A minibinder against a clostridial tetraphosphatase

The starting design is a 66-residue minibinder that lays two helices and their connecting loop against a mostly helical face of the symmetrical bis(5'-nucleosyl)-tetraphosphatase from Clostridia. All structures and binding effects here are predicted from modelled interfaces, not measured.

Target sequence: MEIDIQEKMSPHRWRHSLGVAQTAKDLARFWGGDQEKAWLAGILHDYAREVPEDQLIKIALDHGLVLLDEERAHPVVLHAPVGALLVQHDLGIQDQEVLSAIAKHTVGGKSMSLLDKIIFLADMVEPERDWPGVEKLRSLIYRDLDGAMLEALNGTIQYLKKRKQAVHPLTLVTRDDIRGKNRGDS

Starting binder: MSEKEKEMAEDFLRFLKKLKKSIEDGSDFLEFMSKEAKIKLLKFLSKMYIEFVIDALDDDDDDDDD

Here is the predicted structure of the unmutated complex.
Amino acid sequence: MEIDIQEKMSPHRWRHSLGVAQTAKDLARFWGGDQEKAWLAGILHDYAREVPEDQLIKIALDHGLVLLDEERAHPVVLHAPVGALLVQHDLGIQDQEVLSAIAKHTVGGKSMSLLDKIIFLADMVEPERDWPGVEKLRSLIYRDLDGAMLEALNGTIQYLKKRKQAVHPLTLVTRDDIRGKNRGDS
Amino acid sequence: MSEKEKEMAEDFLRFLKKLKKSIEDGSDFLEFMSKEAKIKLLKFLSKMYIEFVIDALDDDDDDDDD
């Protein structure tokens, strides 16, 4: 028995995903990326967002992913890598740039591409977002994309440390990787 | 529909029109995707588009654009 996950996305999720798609396309236009890949990755980034957490774990394990303790404790972050797997399986999308952007949109990853960064940031600043620092981040994205990535990552890290929650190791790796590249020496 | 929602719907429809044309005549839109993948994507996105438009039309303040 197989559940058709795509038929279950709520209207709220679809509005968010369309906002991300439009934001990502605008960012790709500004930064010289592939606008249609950005729209596509944006509209699909939350493909697995409403998959039940026990099924996220099962799909990840069935596809050979090794789960971190942090991911077992907070399985919702798995919707990004599982979403990339399901987009590939259900829709036949094979483009590694699109799949990477979907997979990395929650916690980041090493060696983030332009598209990876665009989707990560679009998810945080799409027009319906209204958290207290969002306008500062929206402005920074059009001046300094890697600076915007660092602002977003540091904000997440500080938020989690304040709550005495573990920071996902890939989030730390992502920050450190971008810091090395921003110095122009790596 | 609000002004932002109208812009989003128009962009979505433009994407769907390009996708449909690419399936029909083999244009280079999303050329990294097979025809079969484009058909699956169109089916998925068309359902999403219809739900978005229906939900946007239920909004009582869509006539009060910016």
């Amino acid at each position: 028995m197989e559940i058709d996950i795509q038929e279950k996305m709520s209207p709220h999720r679809w509005r968010h995903s369309l906002g991300v798609a439009q934001t990502a396309k605008d960012l790709a236009r500004f930064w010289g990326g592939d606008q249609e890949k950005a729209w596509l990755a944006g509209i699909l980034h939350d493909y697995a967002r409403e998959v039940p957490e026990d099924q996220l774990i099962k799909i990840a394990l069935d596809h050979g992913l090794v789960l971190l303790d942090e991911e077992r404790a907070h399985p919702v972050v798995l919707h990004a890598p599982v979403g990339a797997l399901l987009v590939q399986h259900d829709l036949g999308i094979q483009d590694q740039e699109v799949l990477s952007a979907i997979a990395k949109h929650t916690v980041g990853g090493k060696s983030m591409s332009l598209l990876d960064k665009i989707i990560f940031l679009a998810d945080m600043v799409e027009p319906e977002r209204d958290w207290p620092g969002v306008e500062k981040l929206r402005s920074l994205i059009y001046r300094d994309l890697d600076g915007a990535m660092l602002e977003a990552l540091n904000g997440t890290i500080q938020y989690l440390k304040k709550r005495k929650q573990a920071v996902h190791p890939l989030t730390l790796v992502t920050r450190d990787d971008i810091r090395g590249k921003n110095r122009g020496d790596s | 529909m609000s002004e932002k929602e109208k812009e989003m719907a128009e962009d979505f429809l433009r994407f769907l029109k390009k996708l449909k044309k690419s399936i029909e005549d083999g244009s280079d839109f999303l050329e990294f995707m097979s025809k079969e993948a484009k058909i699956k994507l169109l089916k998925f996105l068309s359902k999403m588009y219809i739900e978005f438009v229906i939900d946007a039309l239920d909004d009582d303040d869509d006539d009060d654009d910016d």

The binder's first helix rests Met8, Phe12 and Phe15 on a surface formed by target Leu18 and Trp39, flanked by salt bridges from Glu5 to target Arg15 and from Lys18 to target Glu36. In the loop, Phe32 lies among target Lys37, Leu40, Asp95 and Val98. The second helix runs from target Gly92 past Leu40, Ile43 and Tyr47 to Trp14 and Pro11.

The interaction made by the A56R variant is predicted to keep the strength of the starting design, which remains the current lead. Binder Ala56 has no lasting contact with the target. Arginine brings a positive charge near target Arg15, apparently at little cost.

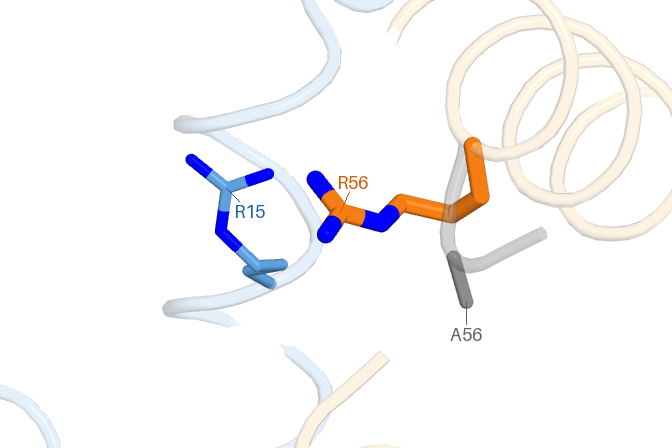
A56R near target Arg15, with the old side chain gray, the new one orange and target residues blue, as in all the close-ups. Dashes in these pictures mark polar contacts in a single prediction; the text follows the consensus of the predictions, so the two can differ.

As far as predicted binding goes, E5Q+F12L+L41E+K47F is strongly detrimental. Binder Gln5 loses the salt bridge to target Arg15, and Glu41 puts a carboxylate against hydrophobic target Leu40. Leu12 keeps its predecessor's partners, while Phe47 only grazes target Glu7. The lost ion pair and the cost of burying a charge are both plausible causes.

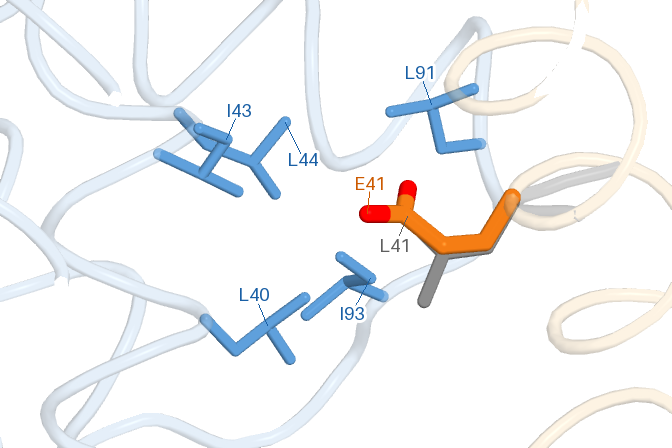
L41E among target Leu40, Ile43, Leu44, Leu91 and Ile93.

The computed verdict on D58K is a neutral change, and it is not kept. Neither side chain engages the target, which probably explains why the charge can be reversed.

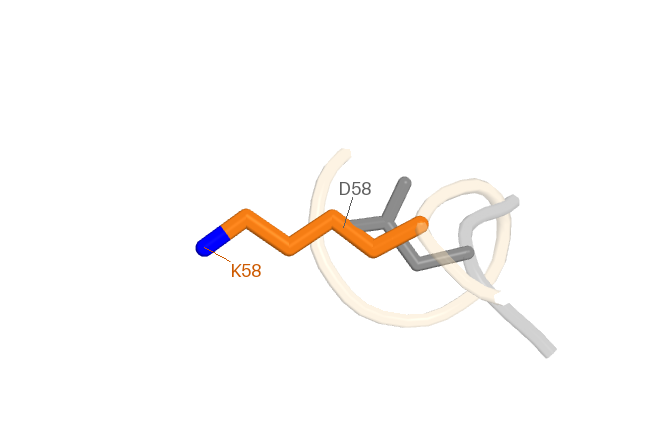
D58K, with the old binder laid onto the new pose and no target residue close enough to draw.

The F12L variant gains predicted strength and becomes the current lead. Leucine meets target Leu18 and Trp39 just as phenylalanine does, and binder Phe44 now reaches target Trp14. The smaller side chain may let the helices settle more closely. The earlier loss in a variant containing F12L therefore probably stems from its other mutations.

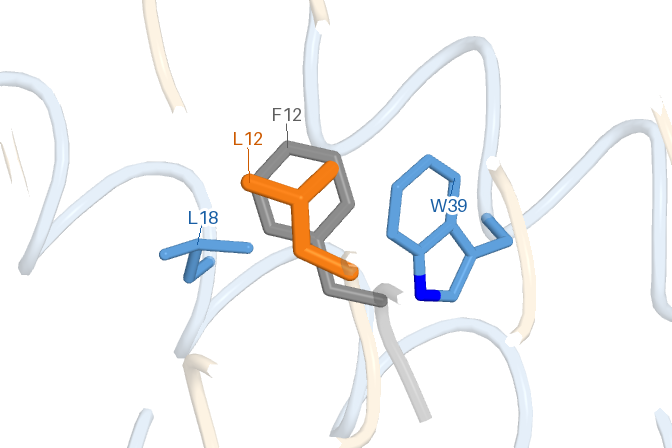
F12L beside target Leu18 and Trp39.

For modelled binding, F29R+F32H+F44R+F52H is severely detrimental, and no reliable bound arrangement emerges. In the lead, binder Phe29 covers target Glu36, Phe32 occupies the site around Leu40 and Val98, Phe44 lies against Trp14 and Tyr47, and Phe52 meets Arg15 and Leu18. Making all four polar or charged presumably removes too much nonpolar surface, though their separate shares are unknown.

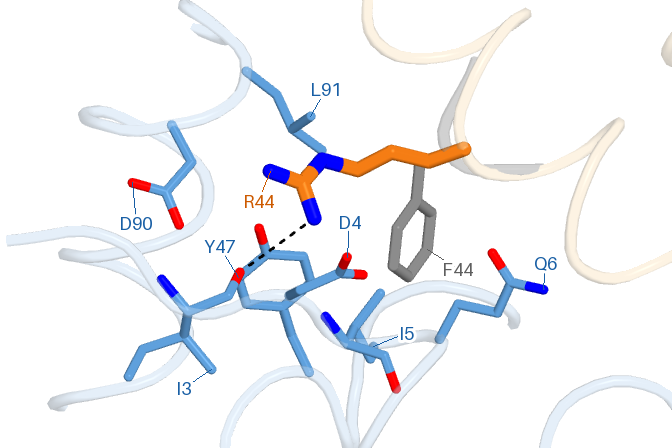
F44R with nearby target residues, including Gln6, Tyr47, Asp90 and Leu91.

D11E+L12Y+L41Y+D66E amounts to a large predicted setback. Binder Glu11 trades a hydrogen bond to target Trp39 for a salt bridge to Lys25. Tyr12 keeps the same partners, Tyr41 extends from target Leu40 to Ile43 and Leu44, and position 66 stays clear. Added contacts need not mean a better fit: the tyrosines may crowd the interface or bury their hydroxyls poorly.

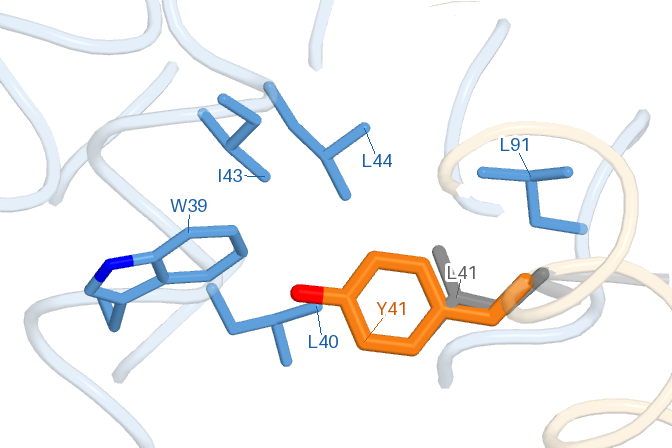
L41Y among target Trp39, Leu40, Ile43, Leu44 and Leu91.

The interaction made by the F44Q variant is predicted to lose strength against the current lead. Binder Phe44 touches target Gln6, Trp14, Leu44 and Tyr47, whereas glutamine leaves them for Ile5. This single mutation suggests that the largely hydrophobic patch needs a nonpolar partner.

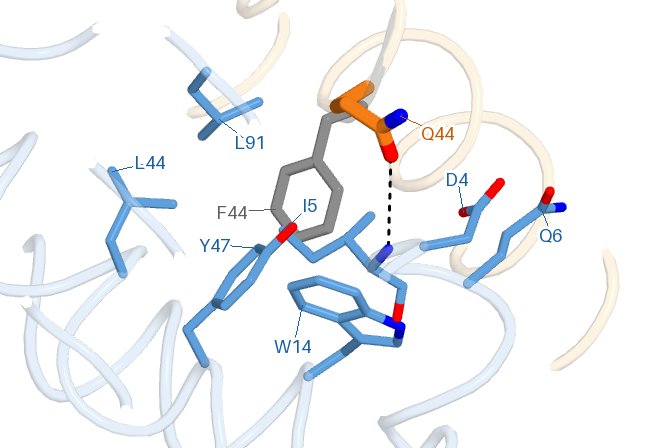
F44Q with target residues including Ile5, Gln6, Trp14, Leu44 and Tyr47.

As far as computed binding goes, D61E+D63E+D65N+D66N is neutral, and the lead stands. These positions in the binder's acidic tail stay off the target before and after mutation.

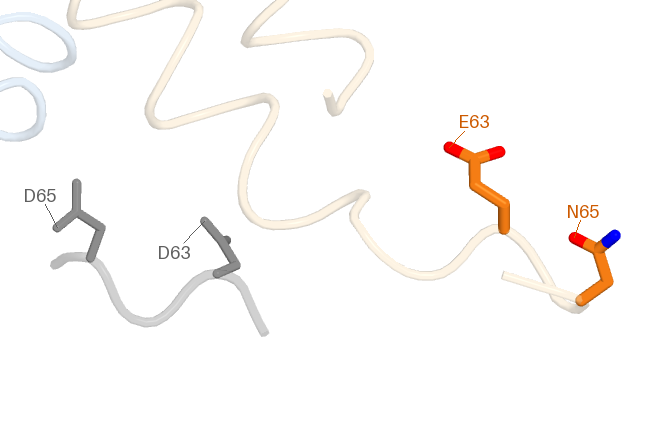
D65N and D63E, with the old binder laid onto the new pose and no target residue near enough to show.

In summary, E5D+L13Q+L16I+K18E is predicted to be a neutral change, and it is set aside. Binder Asp5 preserves the salt bridge to target Arg15, while positions 13 and 16 make no contact. Glu18 gives up the bridge to target Glu36 but also ends the proximity of like charges at Lys25, and binder Leu30 gains a backbone hydrogen bond to Glu36. These effects may cancel.

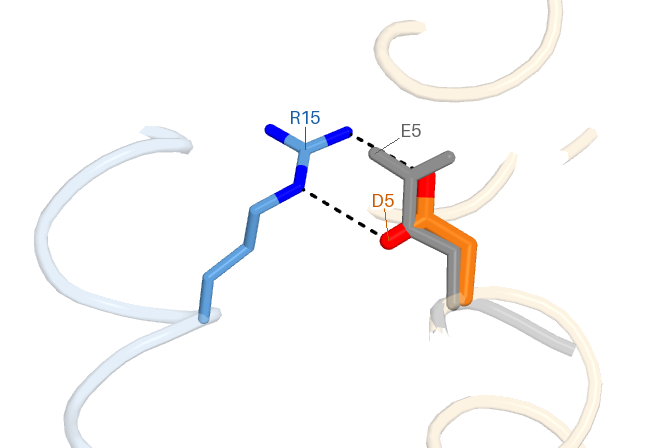
E5D beside target Arg15.

The M48A variant is expected to match the strength of the current lead, which is retained. Binder Met48 spans target Trp14, Leu18 and Ile43, while alanine touches only Trp14. Binder Leu45 shifts from Ile43 to Trp14, perhaps compensating for the shorter side chain.

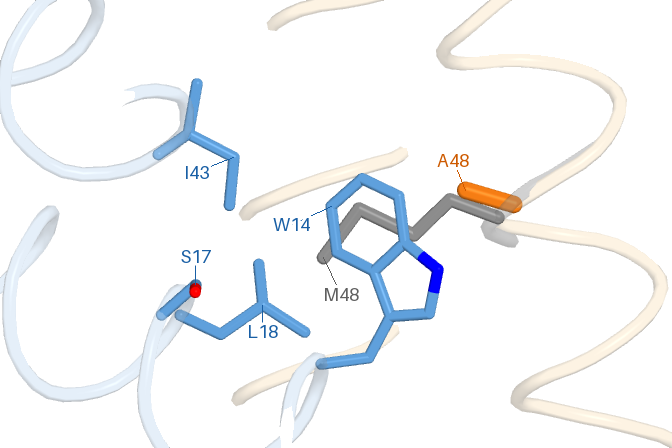
M48A with target Trp14, Ser17, Leu18 and Ile43.

For predicted binding, K4R+L12M+F15L+K18L is detrimental. Binder Arg4 gains a salt bridge to target Glu128, while Leu18 loses one to Glu36. Around target Trp39, binder Met12 moves away toward Trp14, the smaller Leu15 replaces an aromatic ring, and Asp11 loses its hydrogen bond. A looser hold on Trp39 is a plausible explanation.

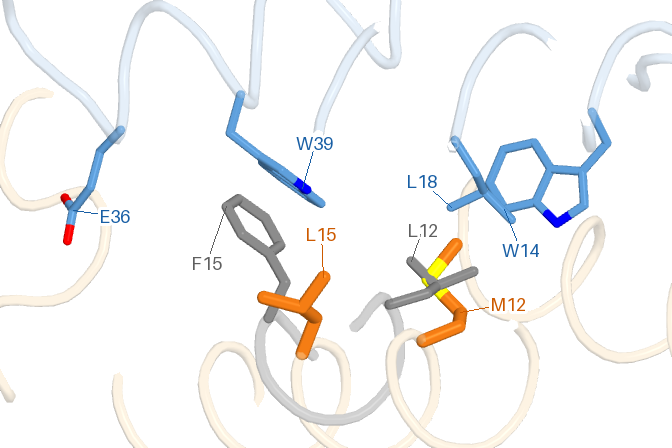
L12M and F15L with target Trp14, Leu18, Glu36 and Trp39.

The predicted result for K4H+E5D+L30F+F32E is a setback. Binder His4 settles against target Pro127, and Asp5 still pairs with Arg15. Glu32 abandons the site formed by target Lys37, Leu40, Asp95 and Val98, which Phe30 only partly takes over. Losing the ring at 32 is a likely cause, although binder Phe29 also leaves target Glu36 and Phe44 leaves Trp14.

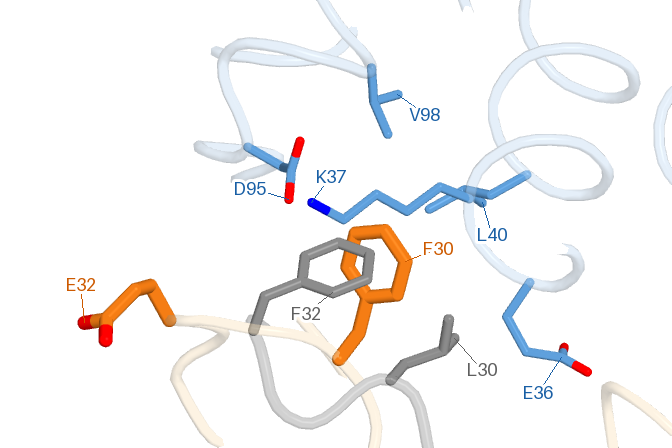
L30F and F32E with target Glu36, Lys37, Leu40, Asp95 and Val98.

The interaction made by the M33L variant keeps the lead's modelled strength, so Met33 stays. Both side chains rest against target Ile93, which seems to accept either nonpolar shape.

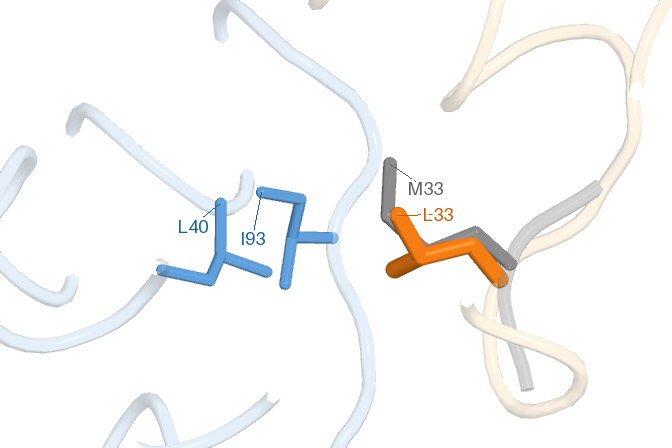
M33L near target Leu40 and Ile93.

As far as binding the target goes, D11N+F29Y+M48F+D63E is predicted to be detrimental. Binder Asn11 hydrogen-bonds to target Gln22 in place of the aspartate's bond to Trp39. Tyr29 adds a hydrogen bond to target Glu36, while binder Lys18 loses its salt bridge there. Phe48 keeps target Trp14 and Leu18 but loses Ile43, and position 63 remains free. No one change can be singled out.

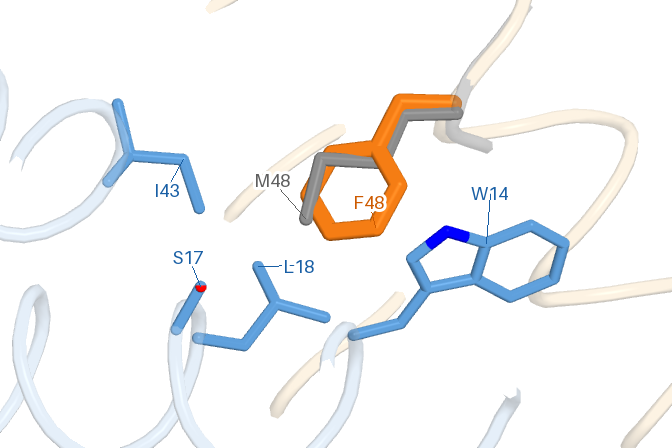
M48F with target Trp14, Ser17, Leu18 and Ile43.

The computed outcome of A37W is a major setback. Binder Ala37 sits against Gly92 in a target loop. Tryptophan also reaches Leu91, but binder Lys40 loses that residue and Phe32 loses target Val98. The bulky indole probably wedges the surfaces apart.

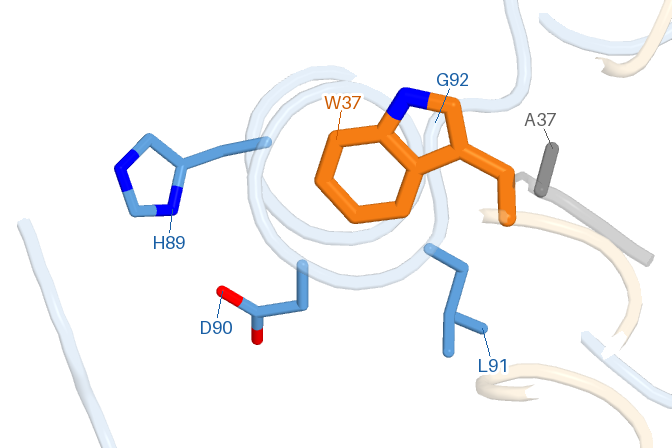
A37W against target His89, Asp90, Leu91 and Gly92.

The K4E+L12F+A37G+K47R variant loses predicted strength against the current lead. Binder Glu4 still only brushes target Pro127, and Arg47 drops a faint contact with Glu7. Phe12 undoes the earlier favorable mutation while keeping target Leu18 and Trp39. Gly37 loses target Gly92, and binder Phe32 slips off Val98. The reversion may contribute, as may glycine's missing methyl group and poor helix propensity.

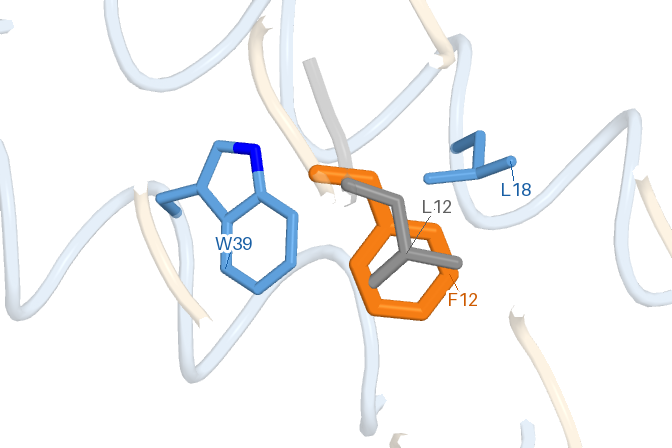
L12F beside target Leu18 and Trp39.

For modelled binding, K4Y+M8L+F44L+M48A is beneficial, and it becomes the current lead. Binder Tyr4 lies against target Pro127 and Glu128, where lysine hardly reaches. Leu8 keeps target Leu18 but releases Arg15. Leu44 retains target Trp14 and Tyr47, exchanging Gln6 and Leu44 for Leu91, and stays nonpolar where glutamine does not. Ala48 and Leu45 meet target Trp14, and binder Glu7 gains a hydrogen bond to Gln22. M48A alone is predicted to be neutral, so the gain probably involves the other mutations or their combination.

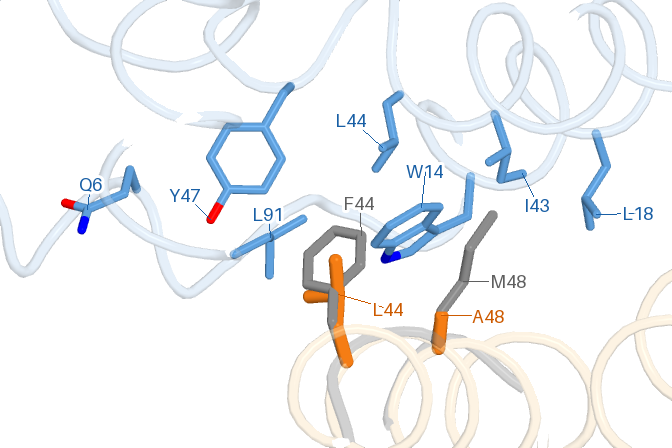
F44L and M48A with target residues including Trp14, Leu18, Tyr47 and Leu91.

D11E+F29Y+L45N+D55S comes out as a large predicted setback. Binder Glu11 again swaps the hydrogen bond to target Trp39 for a bridge to Lys25, and Tyr29 hydrogen-bonds to Glu36. Asn45 and Ser55 retain only slight contact with target Trp14 and Pro11, respectively, and binder Glu7 loses its bond to Gln22. An amide replacing leucine beside Trp14 may be costly, but it is not tested alone.

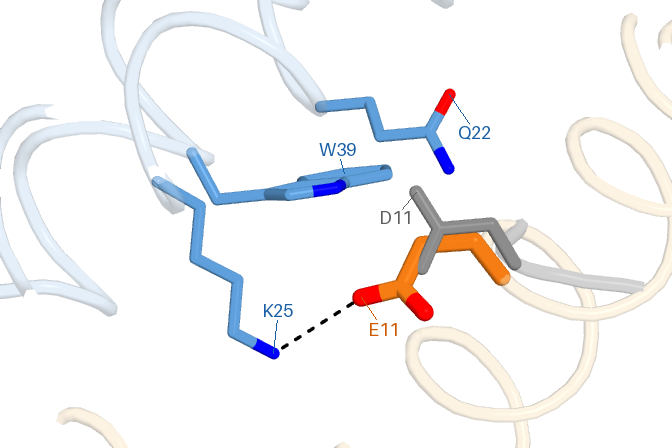
D11E with target Gln22, Lys25 and Trp39.

The best design overall carries K4Y+M8L+F12L+F44L+M48A. It is predicted to bind better than the starting design, through a confidently modelled interface.

Final binder: MSEYEKELAEDLLRFLKKLKKSIEDGSDFLEFMSKEAKIKLLKLLSKAYIEFVIDALDDDDDDDDD

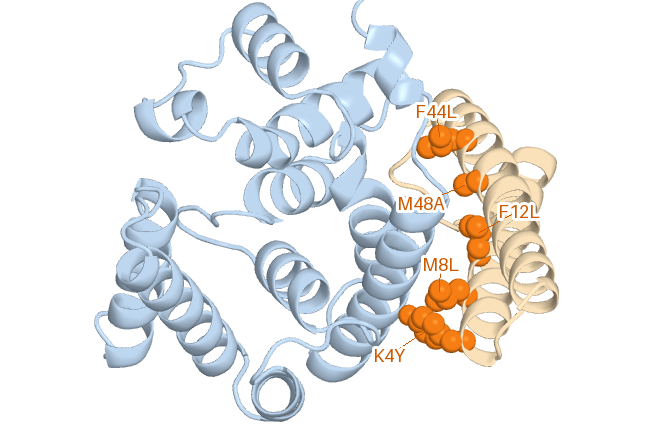
The final complex, with the target pale blue, the binder pale orange and side chains that differ from the start as orange spheres.

The predictions favor a binder that covers this target's hydrophobic face without crowding it. Target Leu18 and Trp39 are met by binder Leu8, Leu12 and Phe15, with leucine preferred to phenylalanine at 12. Position 44 needs a nonpolar side chain against target Trp14 and Tyr47, while alanine suffices at 48. Position 37 should stay small beside target Gly92, and 33 accepts methionine or leucine. On the less direct evidence of combined mutations, Phe32, Leu41, Leu45 and Phe52 are worth retaining, and tyrosine suits position 4.

At the rim, the favored designs keep an acid at 5 for target Arg15 and Asp11 for Trp39; every variant that loses the Asp11 hydrogen bond is predicted to bind less well, though always with other changes present. The tail substitutions tried make little difference. The main things to avoid are bulk at 37, polar or charged groups on the hydrophobic face, and trading close nonpolar contact for an extra salt bridge at the edge.